The antibody covered a two-part surface on its target, a cytoplasmic protein from Micromonospora: one face of an N-terminal helix, mixing hydrophobic and charged side chains, and a neighbouring patch of strands and loops. All structures and binding effects here were computed, not measured.

Target sequence: MATFDEWLTAYDVVYRALPATSDLACPNCGHRTLRIVFTARPAAAEGYVSFWCDTCLEGIYVSRAPVPPGVTARSTDEPSEERNRGIPDYRLVT

Starting antibody Fv: VH: QVQLVQSGAEVKKPGASVKVSCKASGYTFTHYDINWMRQAPGQGLEWMGWIYTLSGTPTYADKFQGRVTFTLDTSISTAYMELSRLRSDDTAVYYCARIGRTSHPYLDYWGQGTLVTVSS VL: DVVMTQSPLSLPVTLGQPASISCRSSQSVVNSLGYSELHWYLQKPGQSPQLLIYLASNRASGVPDRFSGSGSGTDFTLKISRVEAEDVGVYYCMQGSVSTDTFGQGTKLEIK

Co-folded model of the target and the binder:
């Protein structure tokens, strides 16, 4: 089982590459199905991040991160159904 | 063990600048972010802003916008806060503290504080 | 900006008696996961602040169980079941929402 620090290391790699895609293996299962979604208030330069693997359904939540140039964040003003579309109920690693 | 060690006390004249360092040890520096606070004598804690250690992107409280600069040297796991155009009411103890990128972000470890005295 | 209001600001207490500190926010501090991002810090005389309670009700490591936190949304309470001499200091609530971090004014707890 991947540790929280291992997930943060993977997050660091993916975040630094944005908006470019990363061909990084999941730290837990090795599949290349890592997903990342930013959600922010309108006009805010920072938001929260959902980062998970679509195969093993494990991931982390980053409570506050600057939205990188070229990345489109979802809006906190949207209904929760729209904000969370395509985000599974993954197990939160802590 | 996690530790944040700040630079020593400073005495400055009005109009000068001060730069306080905060050296982190005992954890992966880019996994946590750094907040800066200050506390004037006999007063409460005041948040100055924070810096995202992965990208070096700072966020400043409105009161300090234009006078404060947060920077990093990740090679030595160190954060810096520089406050310019100092006034006597900037006399305070300045603190750094780390905050997690977890679903439970809070300031779990604080530096020892740096007294900055601004006087003629 | 979220305004945090503590009461009382000065709290003299007899050793062994309970103490209660209130913290009220000007708007909800609930995050996207449904947790109240309200934390309590203790600053003992001559020391840096230290984390006491996180997310309204969780004790930080090493904090005695005589400390408890409660509340949600906008109204929060820190309680000490039996005050000891080592509990002297200034207690701060802090909200950590995604926009800014904000501290209450502080509550100075003293032994009378």
């Amino acid at each position: 089982m991947a540790t929280f620090d291992e997930w943060l290391t993977a997050y660091d790699v993916v975040y630094r590459a944005l908006p470019a895609t990363s061909d990084l293996a999941c730290p837990n299962c090795g599949h290349r199905t890592l997903r990342i979604v930013f959600t922010a208030r309108p006009a805010a330069a920072e938001g929260y991040v959902s980062f998970w693997c679509d195969t093993c359904l494990e991931g982390i939540y980053v409570s506050r991160a600057p939205v990188p140039p070229g990345v489109t964040a979802r809006s906190t003003d949207e209904p929760s159904e729209e904000r969370n579309r395509g985000i599974p109920d993954y197990r939160l690693v802590t | 063990q996690v530790q944040l060690v700040q630079s020593g006390a400073e005495v400055k004249k009005p109009g000068a600048s001060v730069k306080v360092s905060c050296k982190a040890s005992g954890y992966t520096f880019t996994h946590y972010d750094i907040n800066w606070m200050r506390q004037a004598p006999g007063q409460g804690l005041e948040w100055m802003g924070w810096i995202y250690t992965l990208s070096g992107t700072p966020t400043y409280a409105d009161k300090f916008q234009g006078r404060v600069t947060f920077t990093l040297d990740t090679s030595i796991s160190t954060a810096y806060m520089e406050l310019s155009r100092l006034r006597s009411d900037d006399t305070a103890v300045y603190y750094c503290a780390r905050i997690g990128r977890t679903s439970h972000p809070y300031l779990d470890y604080w530096g020892q504080g740096t007294l900055v005295t601004v006087s003629s | 900006d979220v305004v945090m209001t503590q009461s009382p600001l000065s709290l003299p207490v007899t050793l062994g008696q309970p103490a209660s500190i209130s913290c009220r926010s000007s708007q909800s501090v609930v995050n996207s996961l449904g947790y109240s991002e309200l934390h309590w810090y203790l600053q003992k005389p001559g020391q840096s602040p230290q984390l006491l309670i996180y997310l309204a009700s969780n004790r930080a490591s090493g904090v005695p169980d005589r400390f408890s936190g409660s509340g949600s949304g906008t109204d929060f309470t820190l309680k000490i079941s039996r005050v000891e001499a080592e509990d002297v200091g200034v207690y701060y609530c802090m909200q950590g929402s995604v926009s800014t971090d904000t501290f209450g004014q502080g509550t100075k707890l003293e032994i009378k």

Numbering runs sequentially along each chain, and residues without a heavy-chain or light-chain label belong to the target.

The first mutation was heavy-chain Ser55 to Arg, in CDR-H2, where the serine only grazed Tyr15 and Pro66. With it in place, the binder was predicted to fall far short of the starting design. No reliable binding mode emerged, perhaps because there was little room for a long, charged side chain.

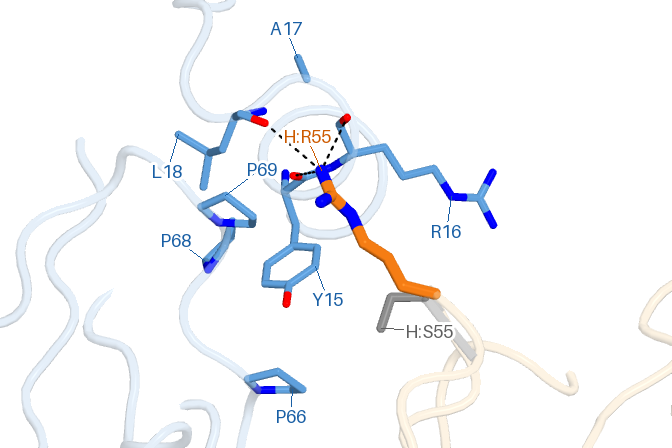
Heavy-chain Ser55 to Arg near Tyr15 and Pro66, with the old side chain gray, the new one orange and target residues blue. Each close-up shows one of several predicted models, with close polar atoms joined by dashes; the discussion ignores those that don't recur across predictions.

Heavy-chain Arg101 to Leu replaced a CDR-H3 residue that formed a salt bridge with Asp12 and leaned on Val62. Binding was predicted to get neither stronger nor weaker, so the starting design remained the current lead. The leucine settled against Leu8, suggesting that the salt bridge was dispensable or that hydrophobic contact made up for it.

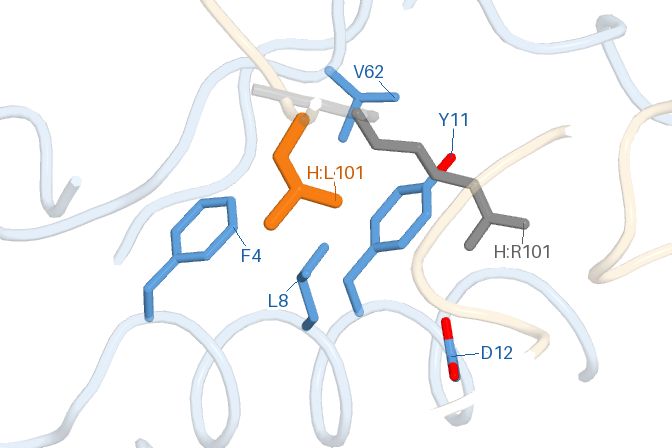
Heavy-chain Arg101 to Leu, with Leu8, Asp12 and Val62.

The next mutant combined heavy-chain His31 to Tyr, Ser55 to Phe and Thr102 to Leu. The histidine had rested on Asp5 and Leu8 and hydrogen-bonded to Thr9, the serine had brushed Tyr15 and Pro66, and the threonine had touched Phe4. Predicted affinity came out far behind the current lead, with no dependable pose. All three side chains grew, so crowding was plausible, but none could be singled out.

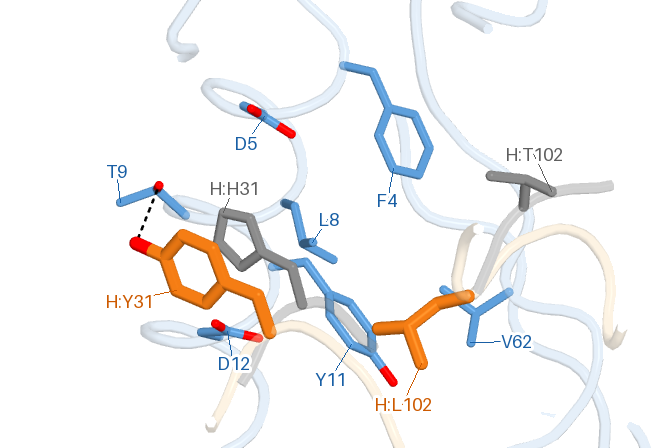
Heavy-chain His31 to Tyr and Thr102 to Leu, with Phe4, Asp5, Leu8 and Thr9.

Heavy-chain Trp50 to Leu, Leu54 to Phe and Ser103 to Asn came together. The tryptophan had lain against Arg64, and the serine had skimmed Tyr61, Leu92 and Thr94. The original leucine had contacted Asp12, Tyr15 and Arg16, with a backbone hydrogen bond to Arg16. This binder was predicted to underperform the current lead badly and could not be placed with confidence. Reshaping two CDR-H2 packing residues at once may have spoiled the fit.

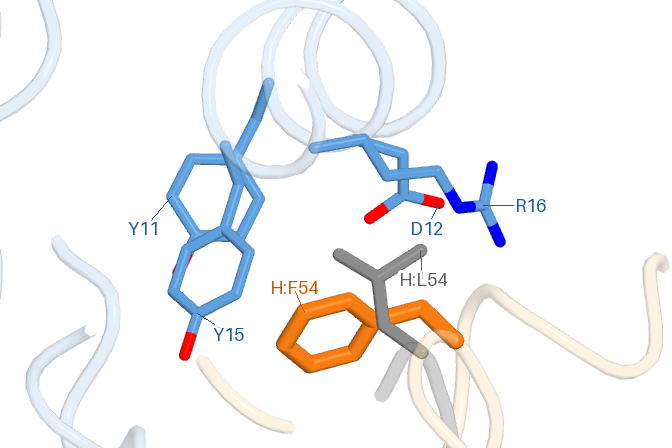
Heavy-chain Leu54 to Phe, with Asp12, Tyr15 and Arg16.

Light-chain Ser32 to Asp altered a CDR-L1 residue that touched Tyr48 and hydrogen-bonded to Tyr61. Expected binding stayed about the same, and the mutation was dropped. The aspartate packed against Tyr48 and hydrogen-bonded to it, while heavy-chain Thr59 gained a bond to Glu46. Exchanging one tyrosine partner for another was apparently an even trade.

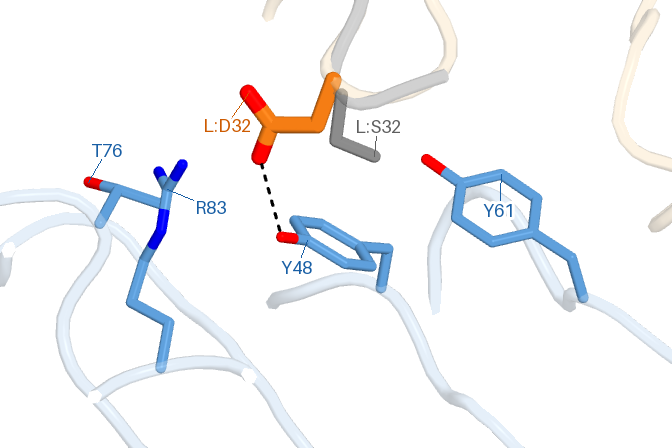
Light-chain Ser32 to Asp, with Tyr48 and Tyr61.

Heavy-chain Tyr52 to Trp, Arg101 to Gly and Pro105 to Asn followed. The tyrosine had hydrogen-bonded to Tyr11 and nestled among Tyr15, Ala65 and Pro66; the arginine had engaged Asp12 and Val62, and the proline Ser63. Modelled affinity came out behind the current lead. The tryptophan kept only Ala65 and Pro66, the glycine scarcely reached Phe4, and heavy-chain Thr102 left that ring. The asparagine bonded to Ser63 and touched Arg64, and hydrogen bonds to Asp5 and Arg41 appeared elsewhere. Losing the tyrosine's contacts, or loosening the loop with glycine, may have outweighed those gains.

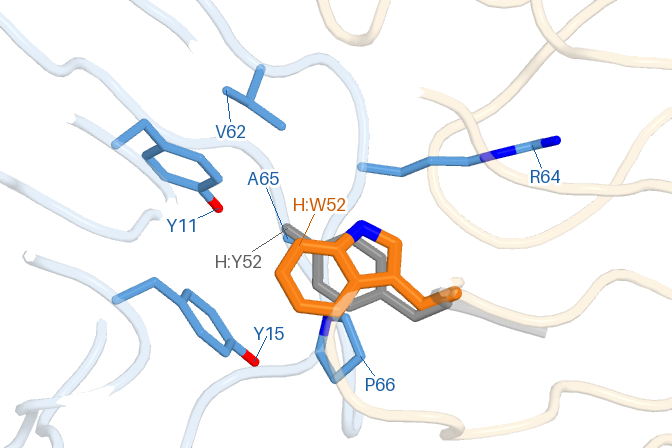
Heavy-chain Tyr52 to Trp, with Tyr11, Tyr15, Ala65 and Pro66.

Heavy-chain His31 to Phe changed the CDR-H1 residue that lay on Asp5 and Leu8 and bonded to Thr9. With it in place, the binder was predicted to outperform the current lead, and replaced it. The phenylalanine kept both packing contacts without the hydrogen bond. Heavy-chain Thr30 lost its bond to Asp12, and heavy-chain Thr59 gained one to Glu46. A nonpolar ring probably suited the surface around Leu8 better than an imidazole, which costs more to strip of water.

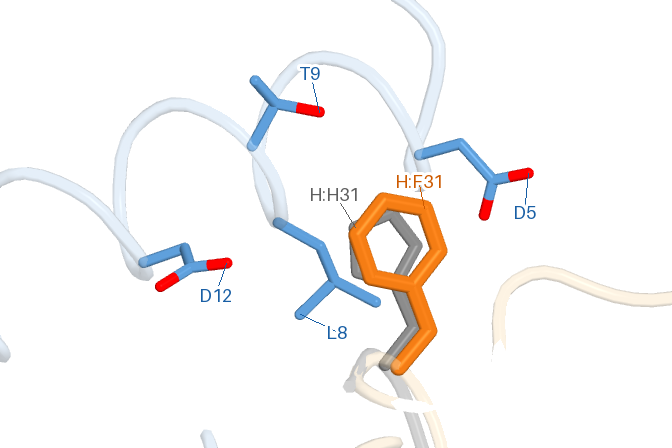
Heavy-chain His31 to Phe, with Asp5, Leu8 and Thr9.

Onto that background went heavy-chain Arg101 to Asn and Pro105 to Arg, plus light-chain Ser32 to Ala. The old arginine by then touched only Val62, the proline sat on Ser63, and the serine engaged Tyr48 and Tyr61. The predicted effect was stronger binding, and all three were carried forward. The asparagine just reached Phe4, and the alanine packed against both tyrosines. The new arginine hydrogen-bonded to Ser63 and lay along Arg64 despite their like charges. Heavy-chain Thr102 left Phe4 and paired backbone to backbone with Ser63, while heavy-chain Ser103 bonded to the Tyr61 backbone. This reseating of CDR-H3 plausibly explained the gain, though no single mutation could claim it.

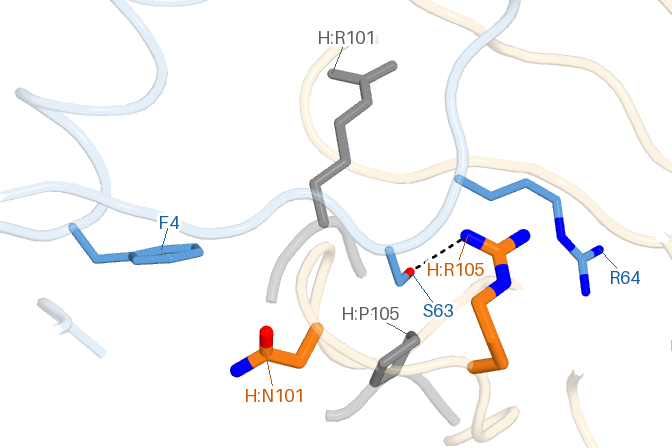
Heavy-chain Arg101 to Asn and Pro105 to Arg near Phe4, Ser63 and Arg64, with the old binder laid onto the new pose.

Heavy-chain Ile99 to Leu was tried with light-chain Ser36 to Asn and Ser97 to Thr. Only light-chain Ser97 had held a steady contact, a backbone hydrogen bond to Arg64. Predicted affinity came out even with the current lead, which stayed. The threonine kept that bond, and the other two still made no lasting contact. Heavy-chain Phe31 reached Asp12 and heavy-chain Thr59 released Glu46, but the mutated side chains themselves seemed to matter little.

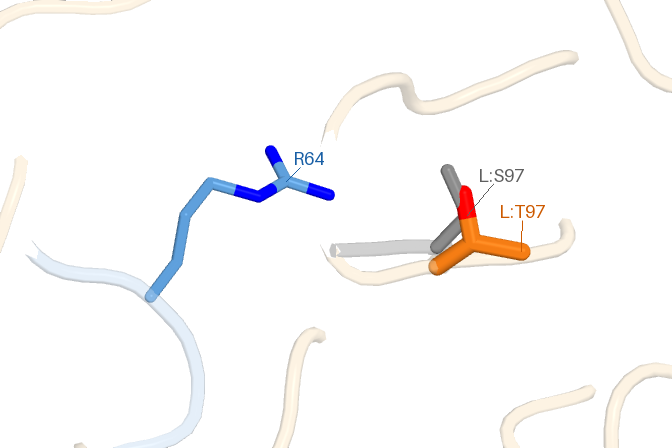
Light-chain Ser97 to Thr, with Arg64.

Heavy-chain Tyr52 to Arg removed the ring that sat among Tyr15, Ala65 and Pro66 and bonded to Tyr11. The resulting binder was computed to perform far below the current lead. No trustworthy complex formed; a flexible, charged chain presumably could not stand in for the flat ring.

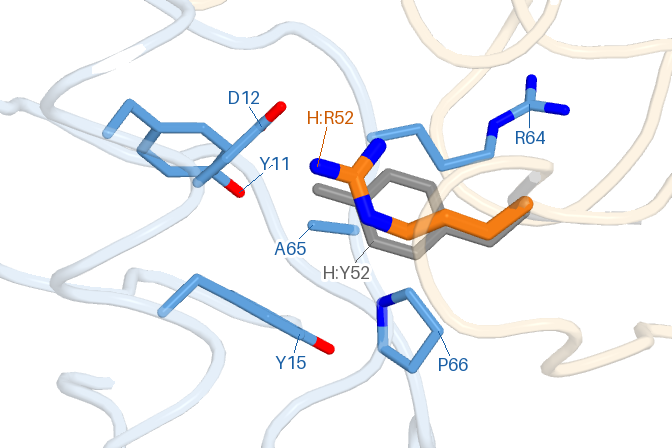
Heavy-chain Tyr52 to Arg laid onto the earlier design's pose, with Tyr11, Tyr15 and Pro66.

Heavy-chain Asn101 to Leu replaced a residue in marginal contact with Phe4. The expected effect on binding was negligible, and the asparagine stayed. The leucine packed against Phe4 and light-chain Val98 reached Tyr48, but hydrogen bonds to Glu46 and the Tyr61 backbone disappeared. Again the position looked tolerant.

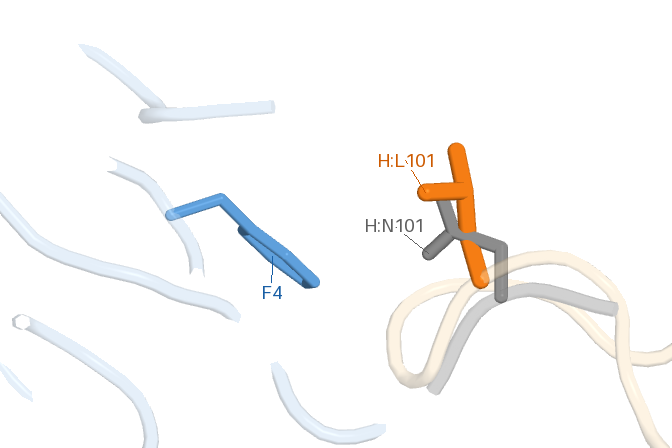
Heavy-chain Asn101 to Leu, with Phe4.

Another mutant joined heavy-chain Phe31 to Tyr with light-chain Leu33 to Val and Asp101 to Arg. The phenylalanine had covered Asp5 and Leu8, the leucine had touched Tyr61 and Leu92, and the aspartate had formed a salt bridge with Arg64. Predicted affinity fell far behind the current lead, leaving no credible pose to inspect. Charge reversal opposite Arg64 was the obvious suspect, although it was never tested alone.

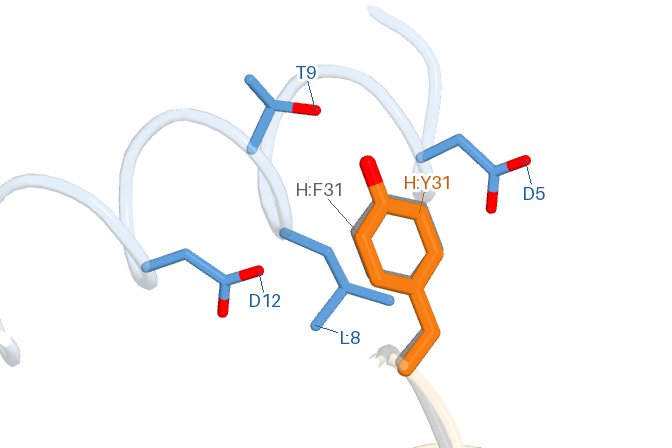
Heavy-chain Phe31 to Tyr laid onto the earlier design's pose, with Asp5, Leu8 and Thr9.

Heavy-chain Leu54 to Arg came with light-chain Leu33 to Phe and Val98 to Leu. The first position had contacted Asp12, Tyr15 and Arg16, the second Tyr61 and Leu92, and the third Gly47, with a backbone bond to Arg64. With these in place, the binder was predicted to trail the current lead by a wide margin. The arginine made a salt bridge with Asp12 and bonded to the Leu8 backbone, but abandoned Tyr15 and Arg16. The phenylalanine added Tyr90, the new leucine lost Gly47, and heavy-chain Arg105 lost its bond to Ser63. The new salt bridge apparently could not repay those losses.

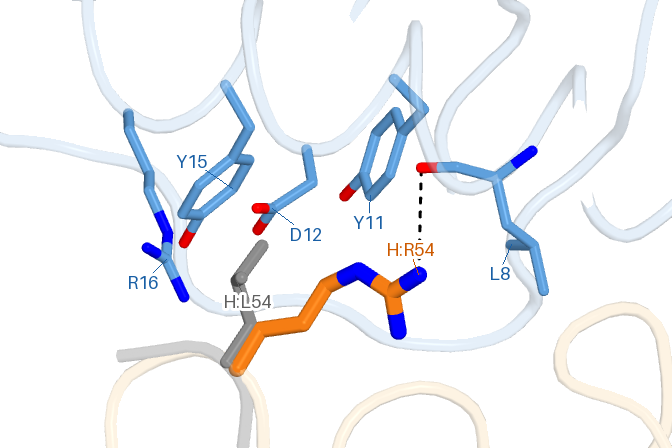
Heavy-chain Leu54 to Arg, with Leu8, Asp12, Tyr15 and Arg16.

Heavy-chain Ile99 to Leu, Thr102 to Val and Asp108 to Ala all fell in CDR-H3. Only the threonine had steadily engaged the target, touching Leu8 and bonding through its backbone to Ser63. Binding was predicted to get stronger, and this mutant became the current lead. The valine kept the backbone bonds and packed against Phe4, while the other two remained out of steady contact. Heavy-chain Trp50 gained Ala65 and Pro66, heavy-chain Phe31 gained Asp12, and heavy-chain Thr59 released Glu46. Swapping a hydroxyl for a methyl beside Phe4 may have helped, but so might indirect changes in loop shape.

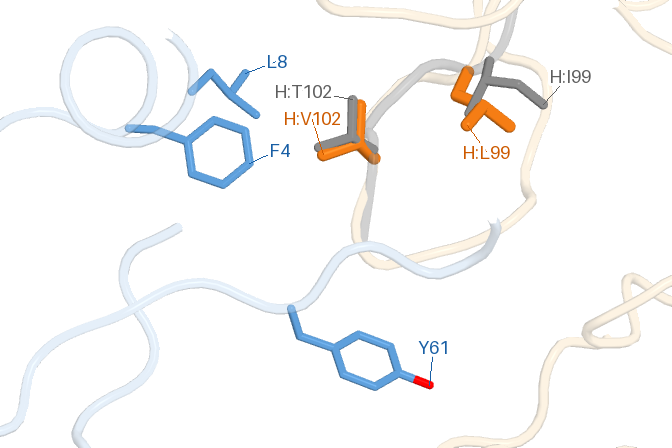
Heavy-chain Thr102 to Val and Ile99 to Leu, with Phe4, Leu8 and Tyr61.

Next came heavy-chain Phe31 to Tyr, Val102 to Phe and Ser103 to Gly. The old phenylalanine had spanned Asp5, Leu8, Thr9 and Asp12, the valine had met Phe4 and Ser63, and the serine had touched Tyr61 and bonded to its backbone. Computed affinity came out behind the current lead. The tyrosine hydrogen-bonded to Thr9 and the new phenylalanine spread over Phe4, Leu8, Ile60, Tyr61 and Val62, but the glycine lost the serine's bond. That loss, a more flexible loop or strain from the larger side chains could each have contributed.

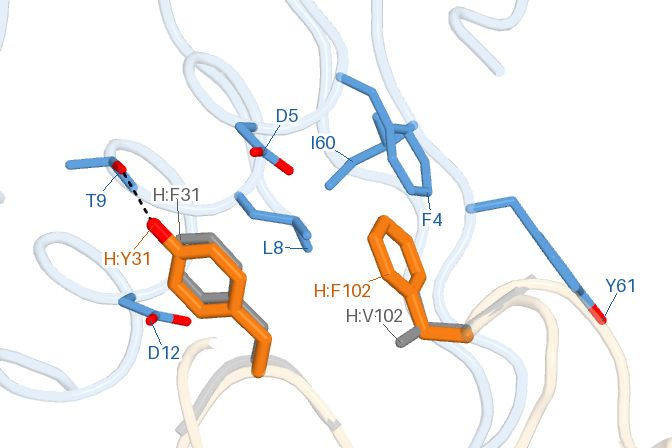
Heavy-chain Val102 to Phe and Phe31 to Tyr, with Phe4, Leu8, Thr9 and Tyr61.

Light-chain Asn31 to Asp changed a residue that only brushed Tyr61. With it in place, the binder was predicted to match the current lead, which was retained. The aspartate made no persistent contact, so its charge probably sat too far out to matter.

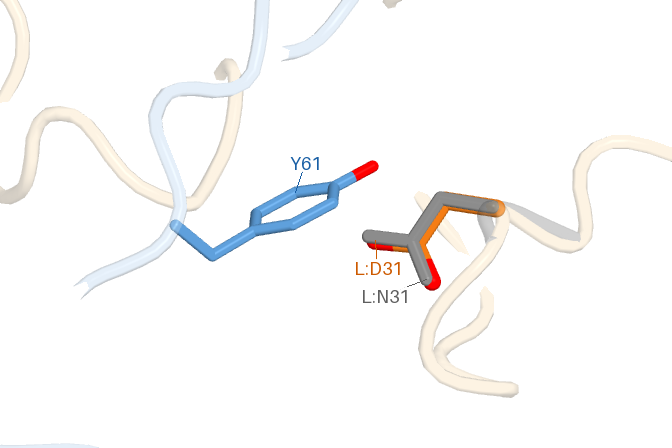
Light-chain Asn31 to Asp, with Tyr61.

The best design overall carried heavy-chain Phe31, Leu99, Asn101, Val102, Arg105 and Ala108, plus light-chain Ala32. Its interface was modelled with confidence, and its predicted binding was far better than that of the starting antibody.

Final sequence: VH: QVQLVQSGAEVKKPGASVKVSCKASGYTFTFYDINWMRQAPGQGLEWMGWIYTLSGTPTYADKFQGRVTFTLDTSISTAYMELSRLRSDDTAVYYCARLGNVSHRYLAYWGQGTLVTVSS VL: DVVMTQSPLSLPVTLGQPASISCRSSQSVVNALGYSELHWYLQKPGQSPQLLIYLASNRASGVPDRFSGSGSGTDFTLKISRVEAEDVGVYYCMQGSVSTDTFGQGTKLEIK

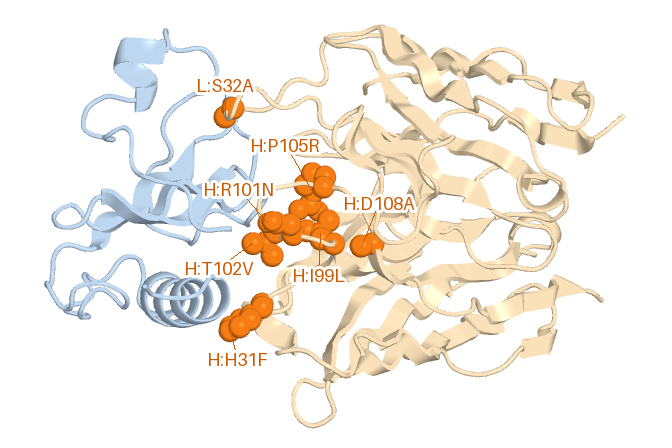
The whole final complex, with the target pale blue, the binder pale orange and side chains that differ from the start as orange spheres.

Along the target's helix, the predictions favored hydrophobic side chains: heavy-chain Phe31 over Leu8, heavy-chain Leu54 against Tyr15 and heavy-chain Val102 on Phe4, though only the first was tested alone. Salt bridges to Asp12 brought no evident advantage, and heavy-chain position 101 accepted varied chemistry. Between helix and loop, they favored aromatics, with heavy-chain Tyr52 bonding to Tyr11 and heavy-chain Trp50 covering Arg64 through Pro66.

From Tyr61 to Arg64, they favored hydrogen bonds from heavy-chain residues 102 to 105, including a serine at 103 and an arginine at 105. Light-chain Ala32 and Leu33 supplied nonpolar cover for Tyr61, while light-chain Asp101 and the CDR-L3 backbone held Arg64. The predictions argued against arginine at heavy-chain positions 52 and 55. On the weaker evidence of combined mutations, they also disfavored a positive charge at light-chain position 101 and, in the heavy chain, tyrosine at 31, larger residues at 54 and glycine in CDR-H3.